# A minibinder interface on a Bacteroidota SDR family oxidoreductase

A tyrosine borne on a loop marks the site on this target, an SDR family oxidoreductase from Bacteroidota. Nearby lie a helical phenylalanine and a cluster of largely nonpolar side chains. All structures and binding effects described here are computed rather than measured, and may be mistaken.

Target sequence: MKKRILLFGANSFVAKEFISSCRDRYEVVPVYRNNPAPALNLDFTDSSAIAGFTAALEGTFSDLVFLQGINPSMGVKDITEEHFLRMMKVNLSTPVLLLAAMQDKIETGGSVVMVSSVAKRKGSYDPSYAAAKAGLTGLMLSLANGYPALRFNLVSLGLVEGSPVFNGMTDDFRARHAARMQNGTFIKASNVVSVIAQLIDNENLNRTDIAIDGGYN

Starting binder, 65 residues: GFEELKAEFEKMSNSNAQSVLRLGKKIEDKFKEAEKAGDKELAEKYRKLLERYNKRSAFVMDNII

Predicted complex (target, then binder):
């Protein structure tokens, strides 16, 4: 029987690759932010929607994959409390609320994968983004303590080739970021998905954070 | 055209990383289009604008990932 994966952030570049390359491996149930019906949607800025979302879910899931996120946008000198709290909601805290609301819909022995960033160790233009991504390590370990029947893991990403951030860069900035990796090779979305699939399928991977950043310094 | 992108660059604020990101690709694409078309005068105008953009945006773009 194929594992049934609930995939949050299905609009993201990595999520599109996951859906495409894993369609024969898993039953992927994508969750979007605001796609037309009959799409399954959840806006991570709206915690009040969680109860209705979970009540409408059919069946159970073996694994949850959280690929949603808001990109860095406000600099240190301009940050507002509203922006900071919104970044924390979407990039960090909503998975906790979802797990609490849907724990009876997750199969024993299943797993949860969340996505962090190289920004957690080097910072970001937007401090709320870096803080949220850094917080995922402590969040993951606390969730693992509280849900011992589940596995919890992170992937921590560098600059993914073909992502909106990558595509928006000039050649000069792409070259500057490439120079910060030992082999000068950008992260392929297919290689990210390969690691996520290993985290799903390998029952011995638990409480770990796999960096996929090319050695980005 | 060129004057519109130049005006957009002159209004650019480093306080919003996503707006900085969107502008860079626009300028670079116009530079490459002018080069491909063989329009050396227009390509040089865009090249200079792109050079100004890369200088002014470096702090944001080096720290955006």
């Amino acid at each position: 029987m194929k594992k049934r994966i609930l995939l949050f952030g299905a609009n993201s570049f990595v999520a599109k690759e996951f859906i495409s390359s894993c369609r024969d491996r898993y039953e992927v149930v994508p969750v979007y932010r605001n796609n037309p019906a009959p799409a399954l949607n959840l806006d991570f800025t709206d915690s009040s929607a969680i109860a209705g979302f979970t009540a409408a879910l059919e069946g159970t899931f073996s694994d949850l994959v959280f690929l949603q996120g808001i990109n860095p946008s406000m600099g240190v000198k301009d940050i507002t409390e509203e922006h900071f709290l919104r970044m924390m909601k979407v990039n960090l805290s909503t998975p906790v609320l979802l797990l609490a609301a849907m724990q009876d819909k997750i199969e024993t022995g299943g797993s949860v994968v969340m996505v962090s960033s190289v920004a957690k160790r080097k910072g970001s233009y937007d401090p709320s983004y870096a803080a949220a991504k850094a917080g995922l390590t402590g969040l993951m370990l606390s969730l693992a303590n509280g849900y011992p029947a589940l596995r919890f893991n992170l992937v921590s990403l560098g600059l993914v080739e073909g992502s909106p951030v990558f595509n928006g860069m000039t050649d000069d900035f792409r070259a500057r970021h490439a120079a910060r990796m030992q082999n000068g090779t950008f992260i392929k979305a297919s290689n990210v998905v390969s690691v996520i699939a290993q985290l799903i399928d390998n029952e011995n991977l638990n409480r770990t954070d796999i960096a996929i950043d090319g050695g980005y310094n | 055209g060129f004057e519109e992108l130049k005006a957009e660059f002159e209004k650019m604020s480093n306080s919003n990383a996503q707006s900085v990101l969107r502008l860079g690709k626009k300028i670079e694409d116009k530079f490459k289009e002018a080069e491909k078309a063989g329009d050396k005068e227009l390509a040089e105008k865009y090249r200079k604008l792109l050079e100004r953009y890369n200088k002014r945006s470096a702090f944001v773009m080096d720290n955006i990932i």

Residues numbered up to 65 belong to the binder, and all higher numbers to the target. Each variant is compared with its parent, the best design at that point.

## The end of helix 3 and its neighbours

L21D with N63D is predicted to reduce binding greatly, and no reliable pose emerges. In the parent, L21 of helix 2 rests against the target's G168 and M169, while N63 of helix 3 lies against Y125 and shares a backbone hydrogen bond with it. Burying a carboxylate at either place is probably costly.

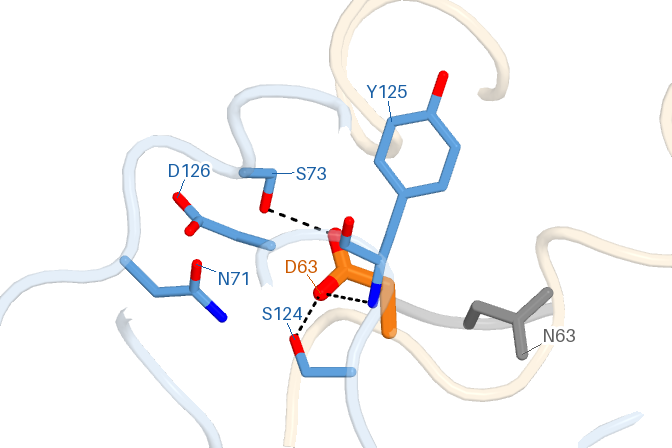
N63D near target N71, S73, S124, Y125 and D126, with the old side chain gray, the new one orange and target residues blue. Only one of the repeated predictions is pictured each time, with dashes for its possible hydrogen bonds; the text counts only contacts that most of the models share.

D62R with I65L appears to leave predicted affinity about where it was. Arginine gives up the salt bridge to R176 and sits near the like charge of R180. The terminal leucine keeps L159, H177 and Y216, adding V118 and a backbone hydrogen bond to S124. A loss and a gain may cancel; neither substitution is retained.

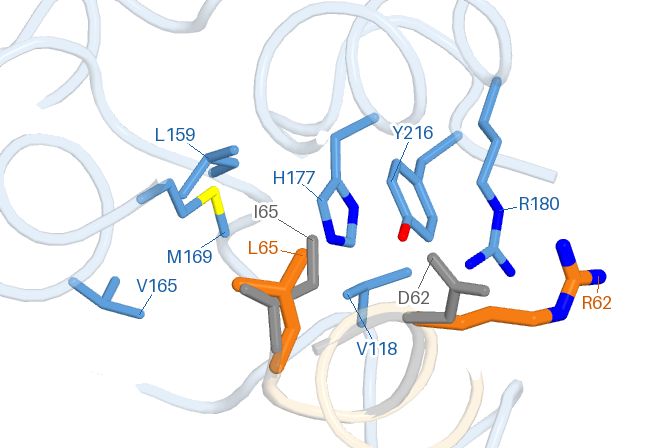
I65L and D62R with target V118, L159, H177, R180 and Y216.

## The loop before helix 2 and the face of helix 3

The binder with S15K and N54H should bind more avidly than its parent, according to the prediction. K15 stays against D78, whose charge may suit it, and gains a backbone hydrogen bond to G75. On helix 3, H54 preserves the hydrogen bond to T170 and contact with D172 and F173, while fitting more closely against T170. Both are carried forward, their separate contributions unknown.

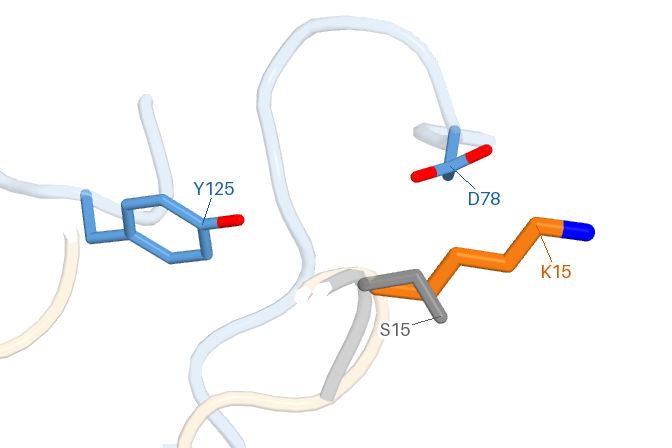
S15K with target D78 and Y125.

With S57A and M61I in place on helix 3, predicted binding rises. Serine only grazes F173, whereas alanine settles against it, plausibly because a methyl group suits the aromatic ring. I61 keeps methionine's contacts with M169, F173 and H177. Elsewhere, N16 and I64 gain hydrogen bonds to P72 and N71, respectively. This variant becomes the parent.

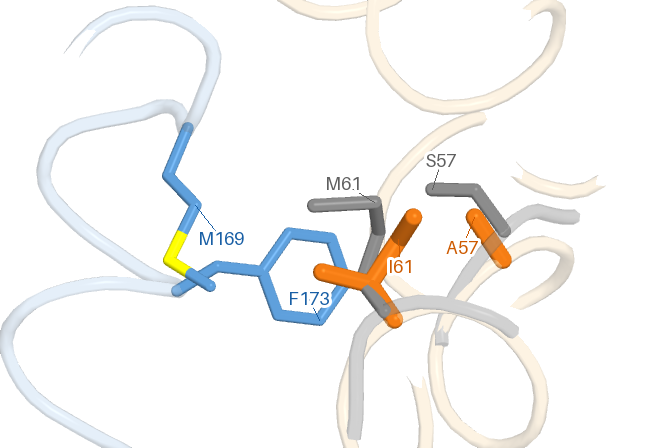
M61I and S57A with target M169 and F173.

## The C-terminal residue and the flanking helices

Given E28P and I65Y, the binder is expected to bind far worse, and its placement becomes uncertain. The parent's E28 touches T170 and hydrogen-bonds to the backbone of D171. Proline removes that bond and may distort helix 2. Tyrosine brings a polar hydroxyl toward L159, H177 and Y216, though its share of the loss is unknown.

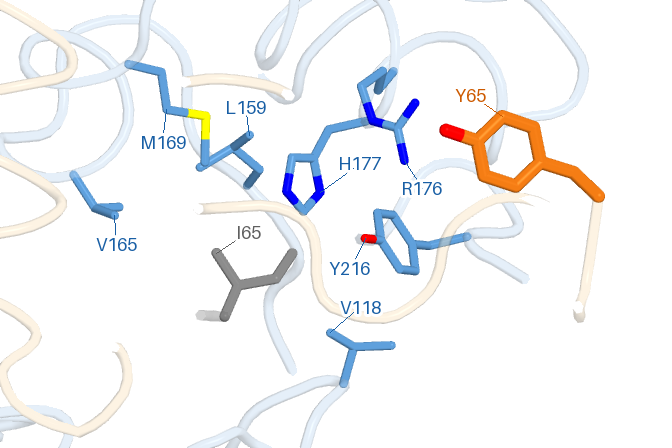
I65Y laid onto the parent's pose, with target V118, L159, H177 and Y216.

V60P with I65L seems to help predicted binding. Leucine again reaches V118 while keeping isoleucine's partners, and P60 takes over valine's contact with Y125. N16 trades its bond to P72 for contact with M74, and I61 leaves M169. Fuller packing at the terminus may contribute, as may a backbone stiffened by proline. Both substitutions enter the parent.

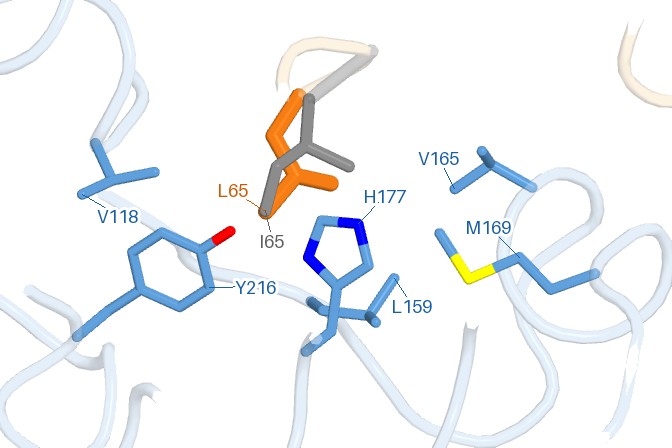
I65L with target V118, L159, V165, M169, H177 and Y216.

Q18R with F59I sharply reduces predicted binding. On helix 2, R18 preserves glutamine's hydrogen bonds to N71 and S73, and exchanges packing against S73 for V165. On helix 3, I59 loses phenylalanine's contact with Y125 and finds no lasting replacement. The missing aromatic partner is a plausible cause, although the added charge could also matter.

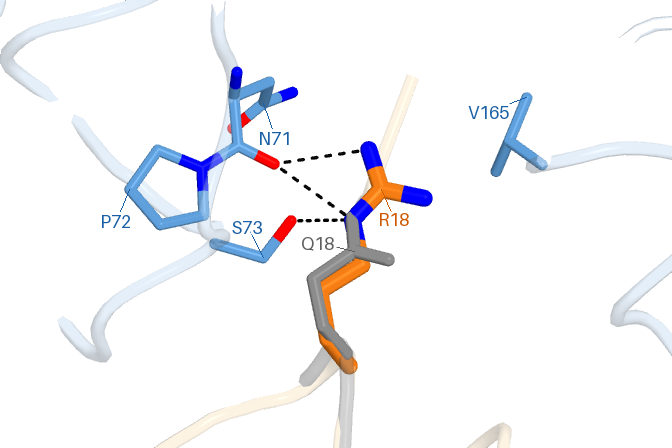
Q18R with target N71, P72, S73 and V165.

E28D with L65V leaves modelled affinity much lower. Aspartate still touches T170 but loses the bond to the D171 backbone. Valine gains a backbone bond to S124, yet keeps only L159 of leucine's partners. Both side chains appear too short for their sites.

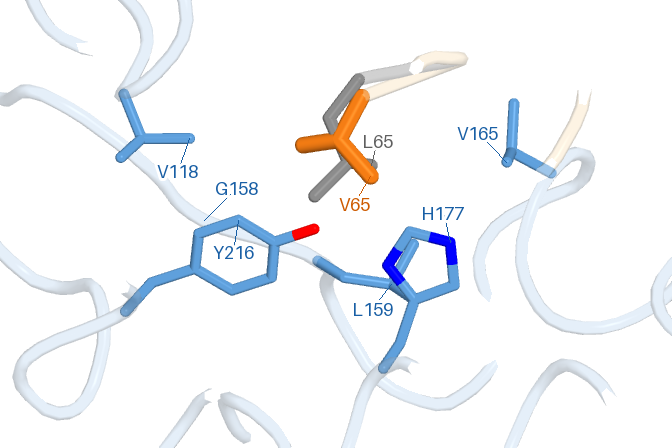
L65V with target V118, G158, L159, V165, H177 and Y216.

The binder carrying A58G and L65K is expected to bind far less avidly than the parent. K65 retains L159 but loses V118, H177 and Y216, suggesting that charge suits this pocket poorly. Glycine, like alanine, only skims F173 and R176, but may loosen helix 3. Helix 2 also loses packing against S73, V165 and G168.

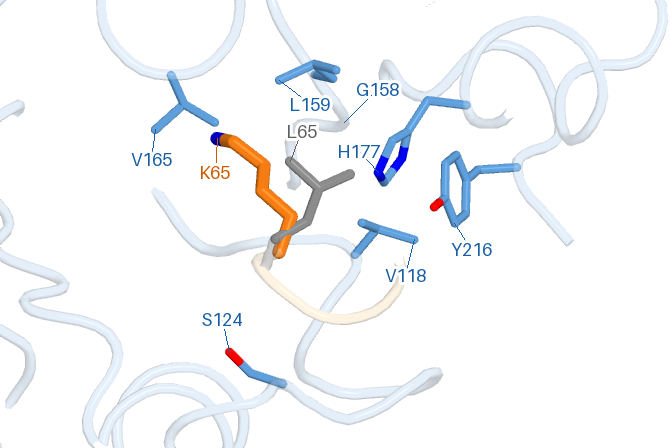
L65K with target V118, S124, L159, H177 and Y216.

## Helix 2 along the target's loops

With K25A and E28D, predicted binding falls. Alanine removes a potential repulsion from R174 but nearly loses lysine's contact with G168. D28 again lacks the bond to D171. Relief from nearby like charges apparently does not repay the lost reach.

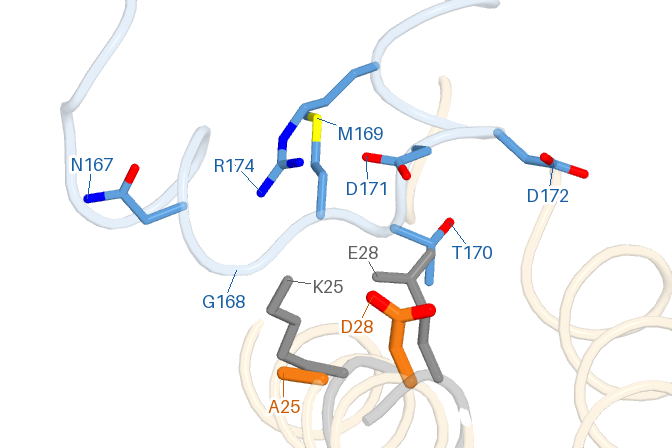
E28D and K25A with target G168, T170, D171 and R174.

A17L with E28Y is predicted to make a much poorer binder, with no dependable pose. The parent's A17 lies against Y125 and shares a backbone hydrogen bond with S73, so there may be little room for leucine. Tyrosine replaces the carboxylate that bonds to D171 with a bulky ring. Either could be responsible.

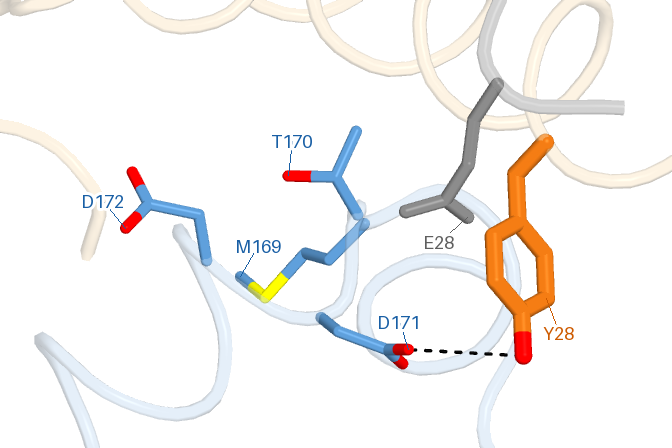
E28Y with target M169, T170, D171 and D172.

## The tail, helix 3 and adjoining contacts

D62L with L65F seems to matter little for predicted binding. L62 exchanges the R176 salt bridge and the backbone bond to R180 for packing against F173, R176 and H177. F65 keeps leucine's partners, adds A119 and G158, and makes backbone bonds to N71 and S124. The pocket can apparently hold a ring, but the extra contacts bring no net gain and the parent stands.

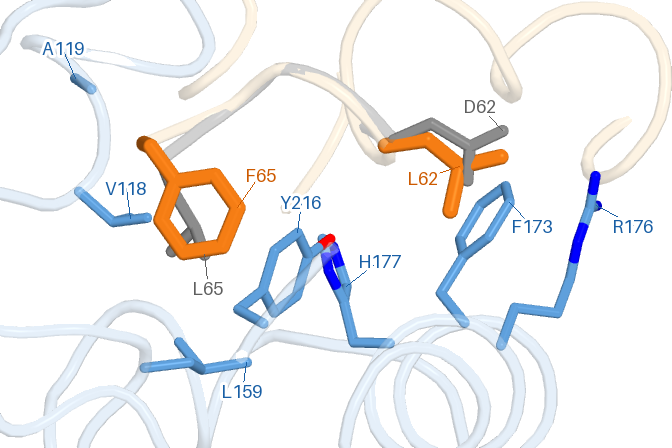
L65F and D62L with target V118, A119, L159, F173, R176, H177 and Y216.

L21K with I61A greatly reduces predicted binding. K21 abandons V165, G168 and M169 for a hydrogen bond to S73. A61 loses F173 and H177 and bonds through its backbone to Y216. The pose shifts, and the loop holding K15 and N16 loses its contacts with M74 and G75. The original hydrophobic side chains probably help seat the helices.

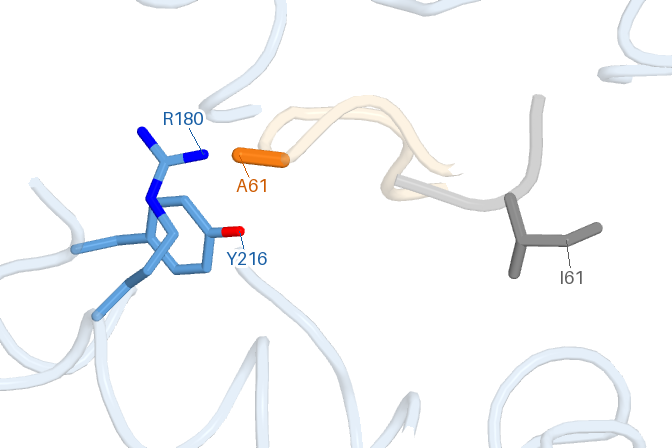
I61A with target R180 and Y216, the parent binder laid onto the new pose.

E28I with I64R leaves expected affinity far lower, and the complex cannot be modelled with confidence. Isoleucine cannot supply glutamate's hydrogen bond to D171. In the parent's tail, I64 touches V165 and bonds through its backbone to N71, a setting that may not accommodate a long, charged arginine.

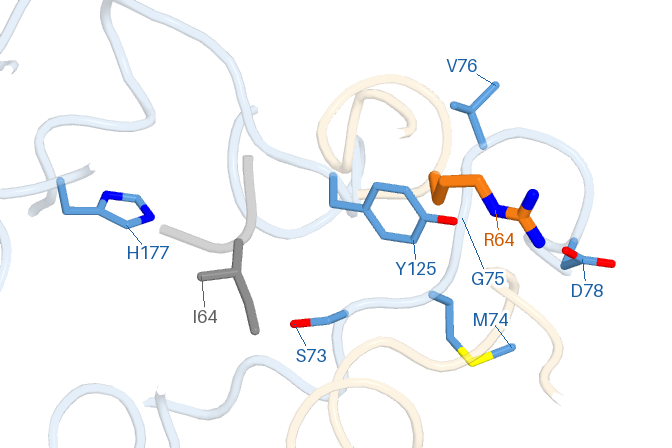
I64R laid onto the parent's pose, with target S73, M74, G75, D78, Y125 and H177.

The binder with E28D and A58F should, by prediction, bind less avidly than the parent. F58 makes fuller contact with R176 than alanine does, and D62 gains a salt bridge to R180, but D28 once more misses the D171 backbone. That recurring loss implicates E28D, although it is never tested alone.

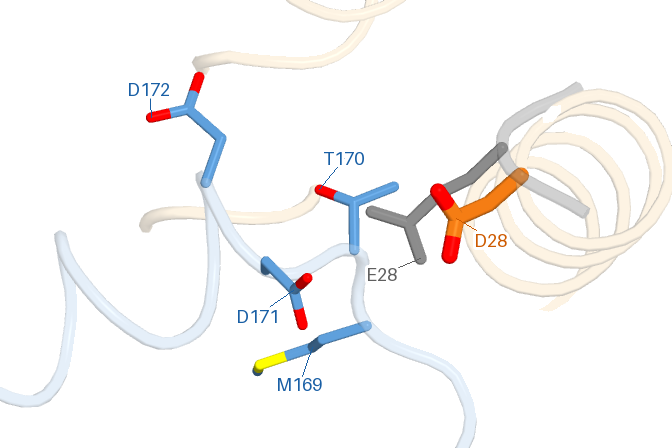
E28D with target M169, T170, D171 and D172.

With I61L and L65I, computed binding falls. L61 keeps the contacts with F173 and H177, so these reveal no penalty there. I65 retains L159, H177 and Y216 but loses V118, consistent with leucine's branching fitting this pocket better.

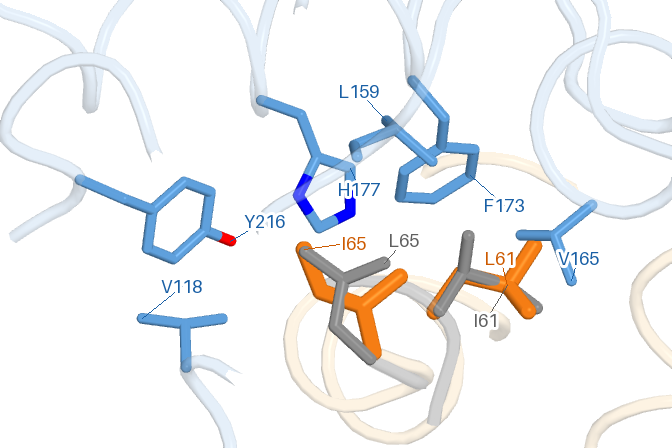
L65I and I61L with target V118, L159, F173, H177 and Y216.

## The complete interface

The best design overall is the variant that introduces V60P and I65L, and it also carries S15K, N54H, S57A and M61I. It is predicted to bind far better than the starting binder, with a confidently modelled interface.

Final sequence: GFEELKAEFEKMSNKNAQSVLRLGKKIEDKFKEAEKAGDKELAEKYRKLLERYHKRAAFPIDNIL

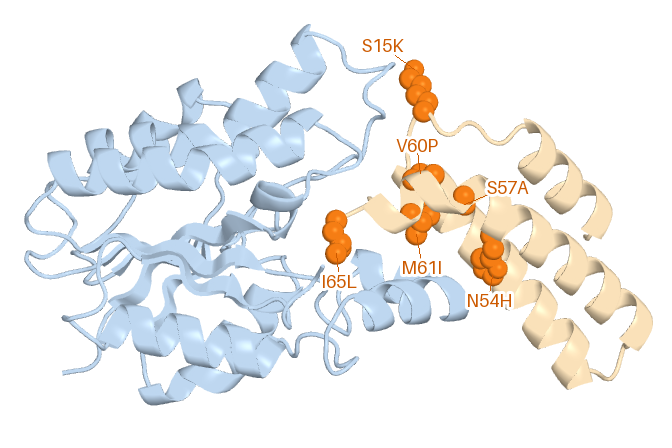
The final complex, with the target pale blue, the binder pale orange and side chains that differ from the start as orange spheres.

Because substitutions come in pairs, preferences at single positions are inferences. The predictions favor nonpolar cover for the target's F173, from A57 and I61 alongside Y53 and H54. Around Y125 they favor a small residue at 17, an aromatic at 59, proline at 60 and neutral N63. Hydrophobic L21 and I64 suit V165 and its surroundings. The pocket formed by V118, L159, H177 and Y216 suits leucine at 65, with phenylalanine apparently tolerated.

Among polar positions, the predictions favor K15 beside D78, Q18 near N71 and S73, and glutamate at 28, long enough to reach the D171 backbone. Position 62 appears more permissive. They argue against charge at 21, 63, 64 or 65, bulk at 17, shorter side chains at 25, 28, 61 or 65, and losing the ring at 59.